Review of minibinder edits against a PepSY domain-containing protein

The target was a PepSY domain-containing protein from Xanthomonadales.

Target sequence: MFKAMTLAALLSAVGPVLATEPQRVAFTSIGKARIGMSERTLVRALGAPLTHVAAEVEEEGCFYASGRDLPQGVGLMMIDGRLARIDVSEGGVPTMSGAEVGTSEAKLKQLYGTRLIQQPHAYTGQEGHYLTVQSDDGRYGIRFETDGAWVTSFYAGTAKSIQYIEGCQ

Starting binder sequence: MVILVKAIDKGNFFFVLLQSTKGKFYLRYFDHKTRELSDRVEAKDPSKADEEFLEYIDAVVEADQ

A model of the two together, with the target as the first chain:
Amino acid sequence: MFKAMTLAALLSAVGPVLATEPQRVAFTSIGKARIGMSERTLVRALGAPLTHVAAEVEEEGCFYASGRDLPQGVGLMMIDGRLARIDVSEGGVPTMSGAEVGTSEAKLKQLYGTRLIQQPHAYTGQEGHYLTVQSDDGRYGIRFETDGAWVTSFYAGTAKSIQYIEGCQ
Amino acid sequence: MVILVKAIDKGNFFFVLLQSTKGKFYLRYFDHKTRELSDRVEAKDPSKADEEFLEYIDAVVEADQ
């Protein structure tokens, strides 16, 4: 009867189902990485150490880290030892609603509707925009940067951290 | 870290006033013709940052004429 255990043992060898989880960006997470985690907690959750990205100027305990288990173009903004925001600079990494680098502004408005708040981009003149959506409790948000037509980058995190327009600089 | 406080489009330039999390202010512009960002200039007196911003704008626009 429990010689079916031999068959169950073979099926249990399919154990790393978690390694195939979608790498989508929510207001507070990408995969197992969550806003508010310390570096130690992040390393444990991701199963690999983080690489600190050296900044020309580091201020107020702010730096970027990357990890081999994160999609290409993903940077983790660490402030005071905790994950504050998730930055995405390359395509192939969607939000939970399906927006990504390369999404049009028209599509972005379709995905998020009237929740998007548009502002002129600081560094592209009147052509580019910041397009921001907040979580329901207002504590988190996602800000998309555009060239006026297409999303060129976006970041999700605490409401305060997504206001930083020059990263950690 | 910095946030955007205000922006003014004038002449061939898009000007921004930035504030750091420590309360310092910075002045910068994007040049529409060259498509380049200026260097960042720190305001001398944070309590007069709006005034310095307007003076910065006038100086850059005048120099371009």
């Amino acid at each position: 009867m429990f010689k079916a255990m031999t068959l169950a043992a073979l099926l249990s060898a399919v154990g790393p189902v978690l390694a195939t989880e979608p790498q989508r960006v929510a207001f507070t997470s990408i995969g197992k990485a969550r806003i508010g985690m310390s570096e130690r907690t992040l390393v444990r959750a991701l199963g690999a150490p983080l690489t600190h990205v050296a900044a020309e100027v580091e201020e107020e305990g702010c730096f970027y880290a990357s990890g081999r288990d994160l999609p290409q173009g993903v940077g983790l903004m660490m402030i005071d030892g905790r994950l504050a925001r998730i930055d995405v600079s390359e395509g192939g990494v969607p939000t939970m609603s399906g927006a990504e680098v390369g999404t049009s502004e028209a599509k972005l408005k379709q995905l998020y509707g009237t929740r998007l708040i548009q502002q002129p981009h600081a560094y592209t003149g009147q052509e580019g925009h910041y397009l921001t959506v907040q979580s329901d409790d207002g504590r988190y948000g996602i800000r998309f940067e555009t060239d006026g037509a297409w999303v060129t980058s976006f970041y999700a995190g605490t409401a305060k951290s997504i206001q930083y327009i020059e990263g950690c600089q | 870290m910095v946030i955007l406080v205000k922006a003014i489009d004038k002449g061939n330039f898009f000007f921004v006033l930035l504030q750091s999390t420590k309360g310092k202010f910075y002045l910068r512009y994007f040049d529409h013709k060259t498509r380049e960002l200026s260097d960042r200039v720190e305001a001398k007196d944070p309590s007069k940052a709006d005034e310095e911003f307007l003076e910065y704008i006038d100086a850059v626009v005048e120099a371009d004429q």

All structures here were modeled, so every effect on binding is a prediction rather than a measurement.

The first variant changed the binder's Leu18 to Tyr and Arg28 to Thr. Leu18 had grazed target Tyr123, Ile165 and Glu166, and Arg28 had formed a salt bridge with that glutamate. The variant ranked lower than the start. It had no reliable placement on the target, and the two edits could not be judged separately.

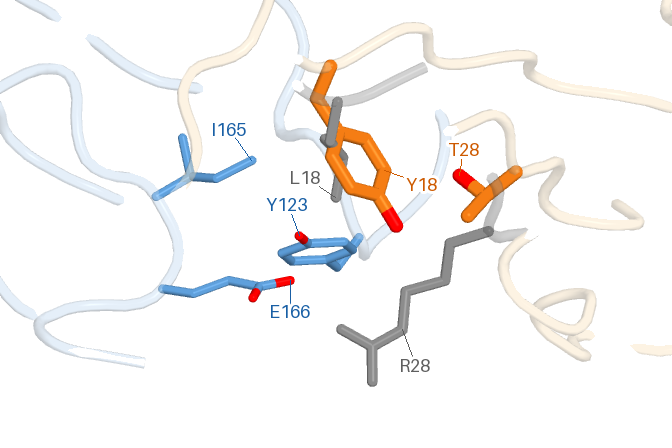
Leu18 to Tyr and Arg28 to Thr near target Tyr123, Ile165 and Glu166, with old side chains gray, new ones orange and target residues blue. Here and below, any dashes link polar atoms that lie close in one sampled model; the text counts only contacts that most of the models share.

Leu4 to Phe and Leu37 to Met replaced strand residues that rested on target Ala122 and Tyr123, respectively. Predicted binding was weaker, and the binding mode was uncertain. Both edits kept nonpolar character, so shape may have mattered at one or both sites.

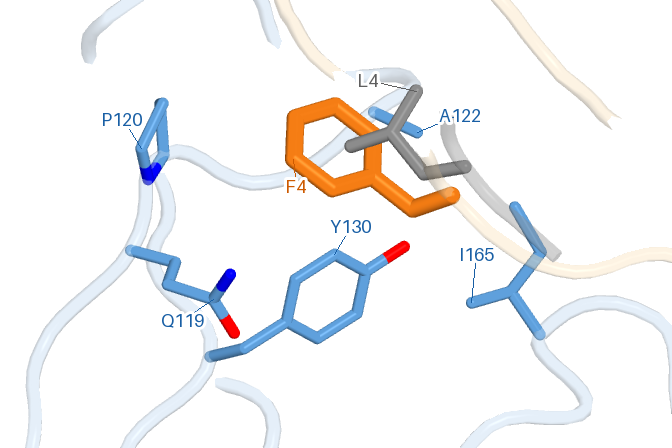
Leu4 to Phe near target Pro120, Ala122 and Ile165.

Ile3 to Leu came with Lys22 to Pro. Ile3 lay against target Gln163 and Tyr164, while Lys22, in a loop, had no lasting target contact. The predicted effect was negative, with no dependable pose. Leucine favors strands less than isoleucine does, and proline restricts a loop, so either could have disturbed the binder's backbone.

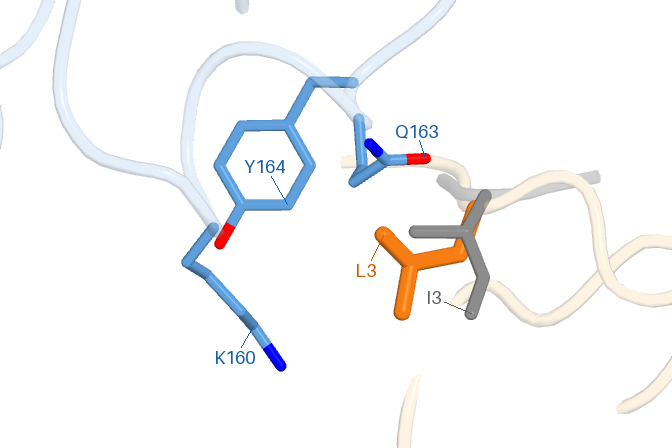
Ile3 to Leu near target Lys160, Gln163 and Tyr164.

Met1 to Glu altered the binder's first residue, which sat against target Cys62, Tyr164 and Cys168. Predicted binding was much weaker. The model could not place the variant with confidence, plausibly because a charged carboxylate was a poor match for this largely nonpolar patch.

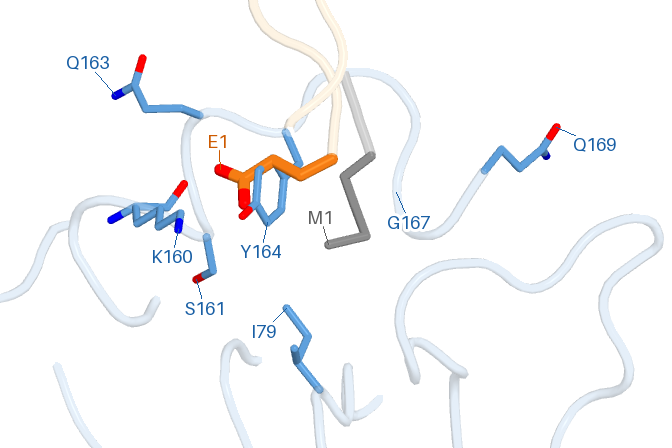
Met1 to Glu, laid onto the earlier design's pose, near target Ile79, Tyr164 and Gln169.

Arg28 to Gln, on its own, changed the third-strand partner of target Glu166. This variant ranked higher and became the running best. Gln28 gave up the salt bridge and only brushed target Tyr123, but binder Phe30 gained contact with target Gly125, and binder Arg40 a hydrogen bond to target Tyr123. The benefit may have come from these neighbors settling differently.

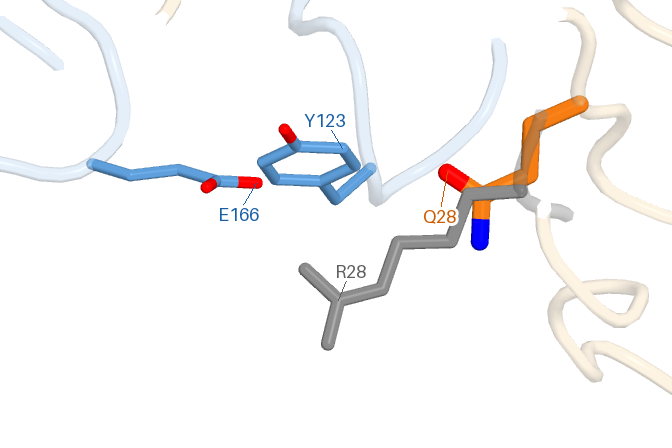
Arg28 to Gln near target Tyr123 and Glu166.

With Gln28 in place, Met1 to Phe was tried. Met1 now touched target Glu60, Cys62, Tyr164 and Cys168, and shared a backbone hydrogen bond with target Gln169. Predicted binding was essentially unchanged, and Met1 stayed. Phe1 contacted target Glu59, Cys62, Ile79 and Tyr164, with a backbone hydrogen bond to Glu59, while binder Thr21 lost its contacts with target Glu60 and Tyr164. The patch seemed to accept another large nonpolar side chain.

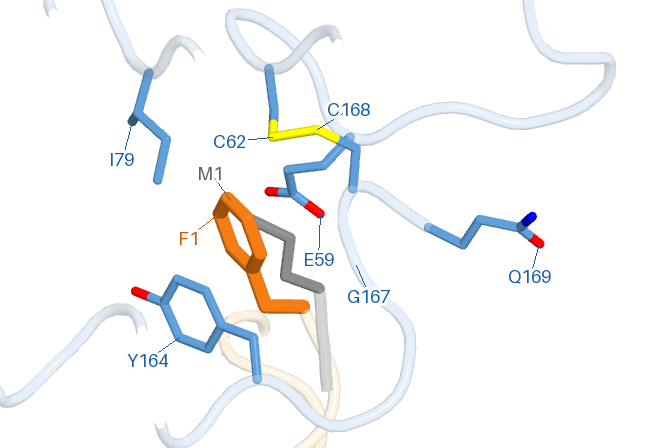
Met1 to Phe near target Glu59, Cys62, Ile79 and Tyr164.

Leu18 to His changed a second-strand residue in light contact with target Tyr123 and Ile165. The predicted effect was strongly negative, and no trustworthy pose emerged. Such faint contacts did not explain so large a loss, though a polar ring may have fitted badly beside these nonpolar surfaces or within the binder itself.

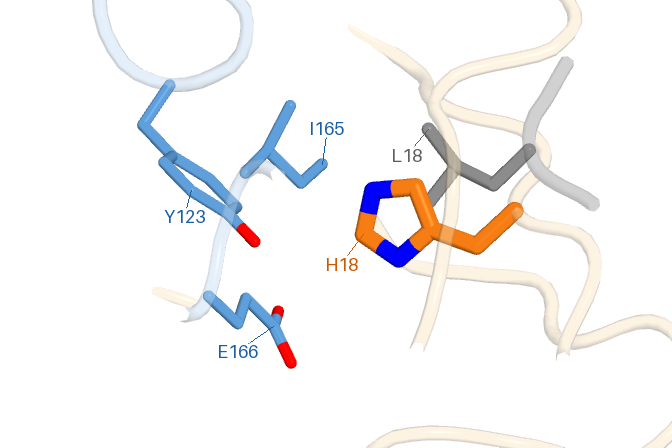
Leu18 to His near target Tyr123, Ile165 and Glu166.

Asp9 to Asn affected a first-strand residue that touched target Gln126 and hydrogen-bonded to it. The variant ranked lower. Asn9 kept the contact but lost the hydrogen bond, while binder His32 gained contact with target Gly125. The carboxylate was probably a better acceptor for the glutamine than a neutral amide of similar size.

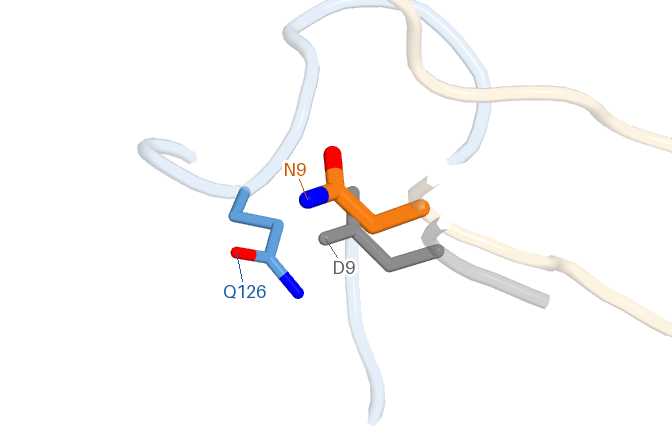
Asp9 to Asn beside target Gln126.

Phe14 to Arg was paired with His32 to Lys. Phe14 covered target Pro120, Ala122, Gly125 and Gln126, and His32 skimmed the last two from a binder loop. Predicted binding came out weaker. The pose was too uncertain to show what either new side chain did.

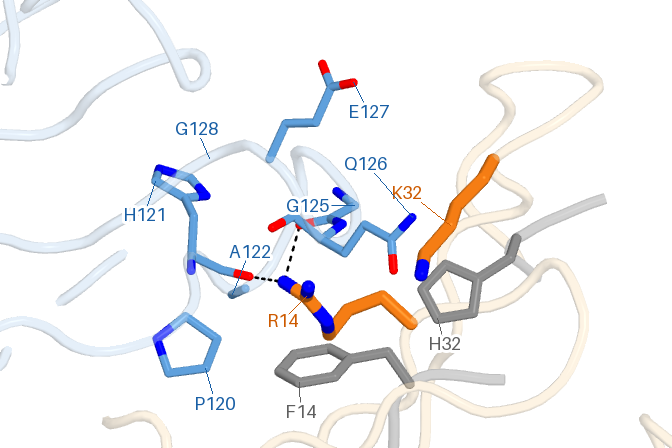
Phe14 to Arg and His32 to Lys near target Pro120, Ala122, Gly125 and Gln126.

Phe30 to Ala and Arg35 to Asn replaced a ring lying on target Thr124 and Gly125 and a salt-bridge partner of target Glu127. This variant ranked far lower and found no convincing pose. Losing both nonpolar coverage and a charge pair probably loosened the hold on this target loop, though the share of each was unknown.

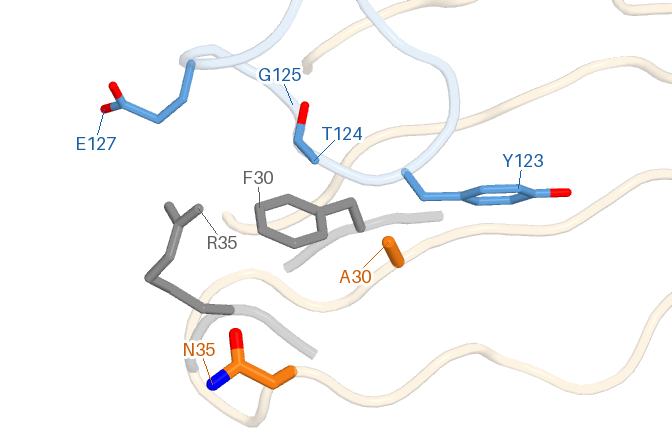
Phe30 to Ala and Arg35 to Asn near target Thr124, Gly125 and Glu127.

Val2 to Pro changed a first-strand residue that shared a backbone hydrogen bond with target Ile165 and touched both Ile165 and Glu166. Predicted binding was far weaker, with the placement unresolved. Proline has no backbone NH and fits strands poorly, so it likely disrupted this pairing.

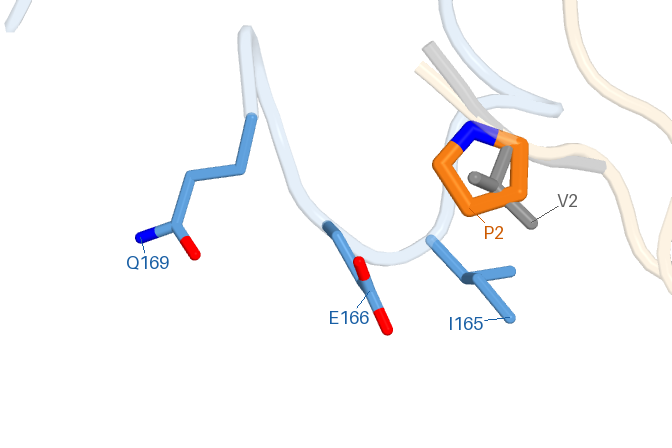
Val2 to Pro near target Ile165, Glu166 and Gln169.

Phe30 to Tyr added a hydroxyl to the ring over target Thr124 and Gly125. The predicted effect was neutral, so Phe30 was retained. Tyr30 touched target Thr124 and Glu127 and hydrogen-bonded to the latter, and binder Thr21 gained a hydrogen bond to target Glu59. The new bonds brought no clear benefit, suggesting that the ring mattered more than the hydroxyl.

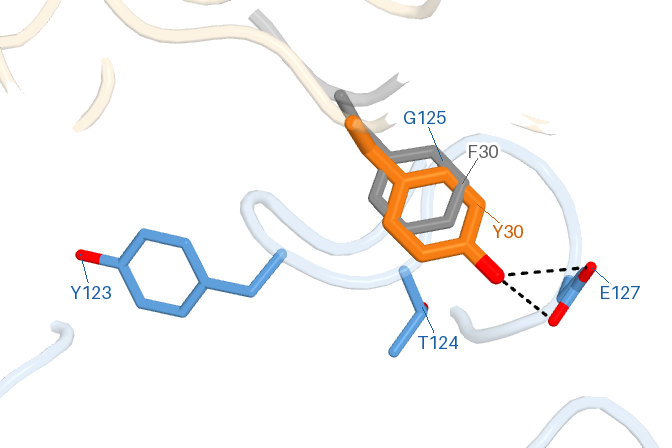
Phe30 to Tyr near target Thr124, Gly125 and Glu127.

Val2 to Leu and Ile3 to Lys altered the stretch running along target Gln163 through Glu166, including the residue paired with Ile165. The variant ranked much lower, and its pose was unreliable. Both edits removed beta-branched side chains, which favor an extended backbone, and the lysine also brought charge near target Tyr164. Either change could have contributed.

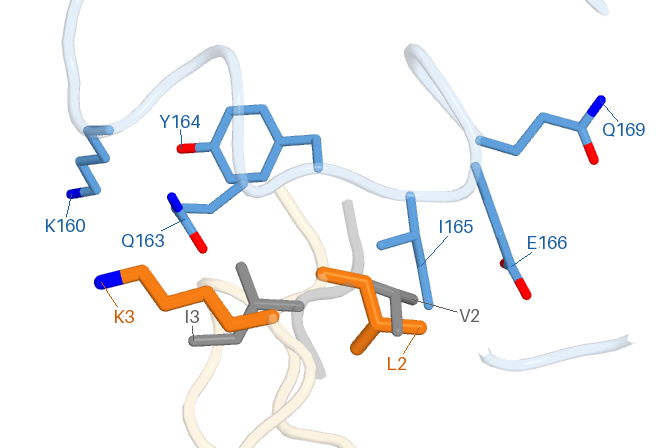
Val2 to Leu and Ile3 to Lys, laid onto the earlier design's pose, near target Gln163, Tyr164, Ile165 and Glu166.

Val2 to Phe and Ile3 to Val acted on the same contacts. Predicted binding was weaker, again without a settled pose. The phenyl ring may have been too bulky beside target Ile165, or the valine too short to cover target Tyr164.

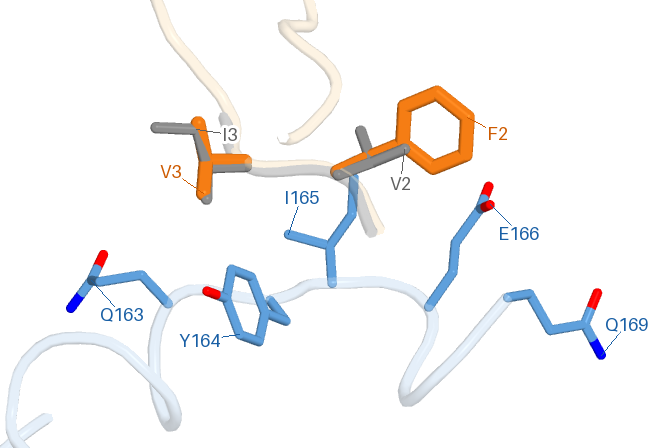
Val2 to Phe and Ile3 to Val near target Gln163, Tyr164, Ile165 and Glu166.

Asp9 to Tyr was combined with Phe30 to Tyr, changing the hydrogen-bond partner of target Gln126 and the ring on target Thr124 and Gly125. The predicted effect was negative, and the binder's position was uncertain. Since Tyr30 alone had been neutral, the loss pointed to position 9, where asparagine had also been a poor substitute for aspartate.

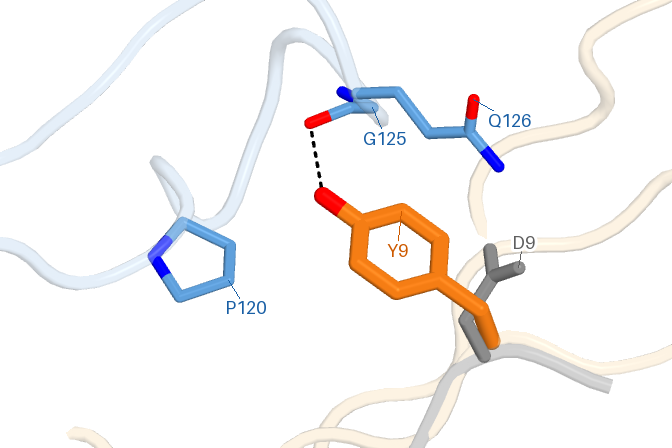
Asp9 to Tyr near target Pro120, Gly125 and Gln126.

Gln28 to Arg was made together with His32 to Lys. The old residues had only marginal contacts, Gln28 with target Tyr123 and His32 with target Gly125 and Gln126. Predicted binding was stronger, and this became the running best. Arg28 restored the salt bridge with target Glu166, and Lys32 lay against target Gly125. Binder Met1 and Thr21 reached target Glu59, and binder Phe30 reached target Tyr123, while contacts from binder Val2, Phe14 and Thr21 to target Ile165, Pro120 and Glu60, respectively, were lost. Removing Arg28 had helped earlier, so the salt bridge alone was an unlikely explanation; Lys32 or the combination may have been responsible.

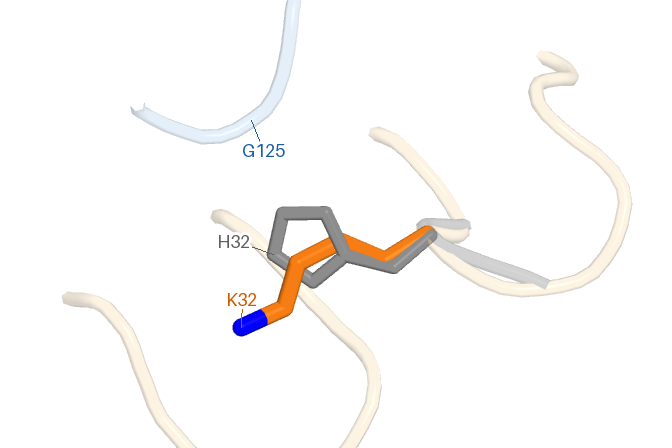
His32 to Lys beside target Gly125, with the old binder laid onto the new pose.

On that background, Phe14 to Arg was joined by Glu36 to Lys. Phe14 rested on target Ala122, Gly125 and Gln126, whereas Glu36, in the fourth strand, had no persistent target contact. The variant ranked far higher, and both edits entered the running best. Arg14 hydrogen-bonded to the backbone of target His121 and Ala122 and lay along Ala122, Tyr123 and Gly125, while Lys36 stayed clear of the target. Binder Val16 shifted from target Ala122 to Tyr123, and binder Met1 gained target Ile79 but lost Cys168 and its bond to Glu59. Arginine suits a loop with exposed carbonyls, which could explain the gain. Yet Arg14 had been part of a lower-ranked variant carrying Gln28 and Glu36, so context, perhaps including the binder's charge, seemed to matter.

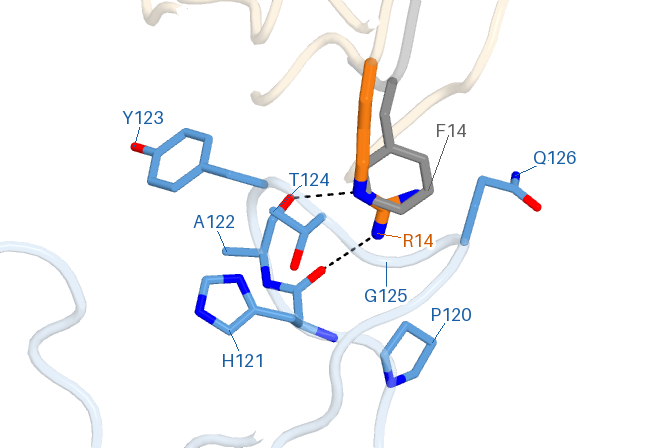
Phe14 to Arg near target His121, Ala122, Tyr123 and Gly125.

Val2 to Ile came with Phe30 to Leu. Val2 paired with the backbone of target Ile165 and touched Glu166, and Phe30 spanned target Tyr123 and Thr124. The predicted effect was strongly negative. Ile2 kept the pairing and added contact with target Ile165, but Leu30 reached only target Tyr123, and binder Arg14 lost its bond to target Ala122 and its contact with Tyr123. Binder Met1 traded target Ile79 for Cys168, and binder Val16 regained target Ala122. Losing the ring may have unsettled the hold on the loop, although Ile2 could not be cleared.

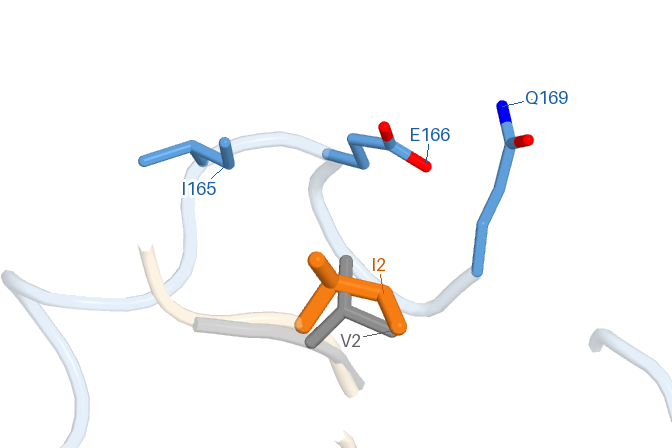
Val2 to Ile near target Ile165, Glu166 and Gln169.

Gln19 to Lys changed a second-strand residue with no regular target contact. The ranking was about level, and Gln19 was kept. Lys19 also stayed off the target, and binder Met1 picked up target Cys168. Extra positive charge here appeared to offer little.

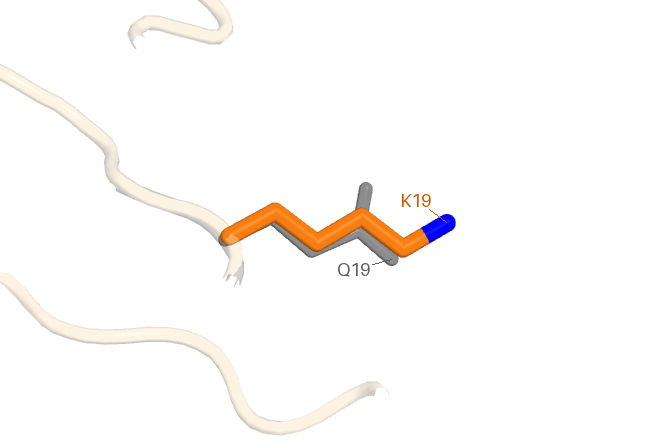
Gln19 to Lys, with no target residue close enough to be drawn.

The best design overall carried Phe14 to Arg, His32 to Lys and Glu36 to Lys, with Arg28 back as it began. It ranked far higher than the start, and its interface was predicted with confidence.

Final binder sequence: MVILVKAIDKGNFRFVLLQSTKGKFYLRYFDKKTRKLSDRVEAKDPSKADEEFLEYIDAVVEADQ

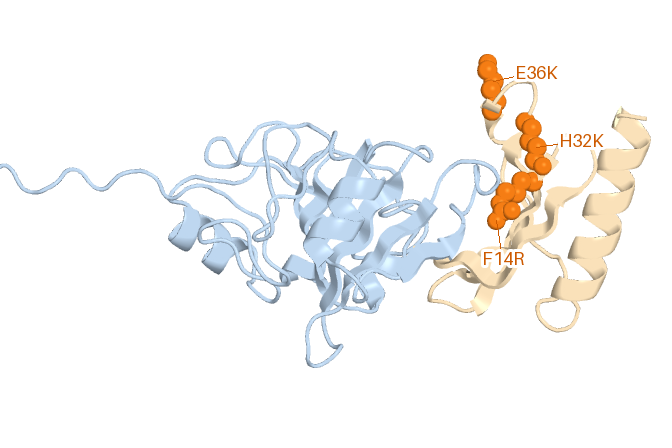
The final complex, with the target pale blue, the binder pale orange and the side chains that differ from the start as orange spheres.

The predictions favored a binder that held two stretches of the target. Along target Gln163 to Gln169, they favored a large nonpolar residue at binder position 1, reaching target Cys62, Ile79 and Tyr164, followed by beta-branched Val2 and Ile3, with Val2 paired to the backbone of target Ile165. Binder Leu4 and Leu18 supplied nonpolar contact with Ile165, and binder Arg28 and Arg40 formed salt bridges with target Glu166, although the value of Arg28 depended on context.

Along target His121 to Glu127, the predictions favored binder Arg14 bonding to the loop backbone, in the company of Arg28, Lys32 and Lys36. They also favored binder Asp9 for target Gln126 and an aromatic ring at binder position 30 over target Thr124. Binder Arg35 paired with target Glu127, and binder Val16 and Leu37 lay against target Tyr123, though none was tested alone. The clearest binder residues to avoid were glutamate at position 1, proline at 2, histidine at 18 and asparagine at 9. Paired edits also argued, less directly, against other replacements of Val2 or Ile3 and against removing the ring at position 30.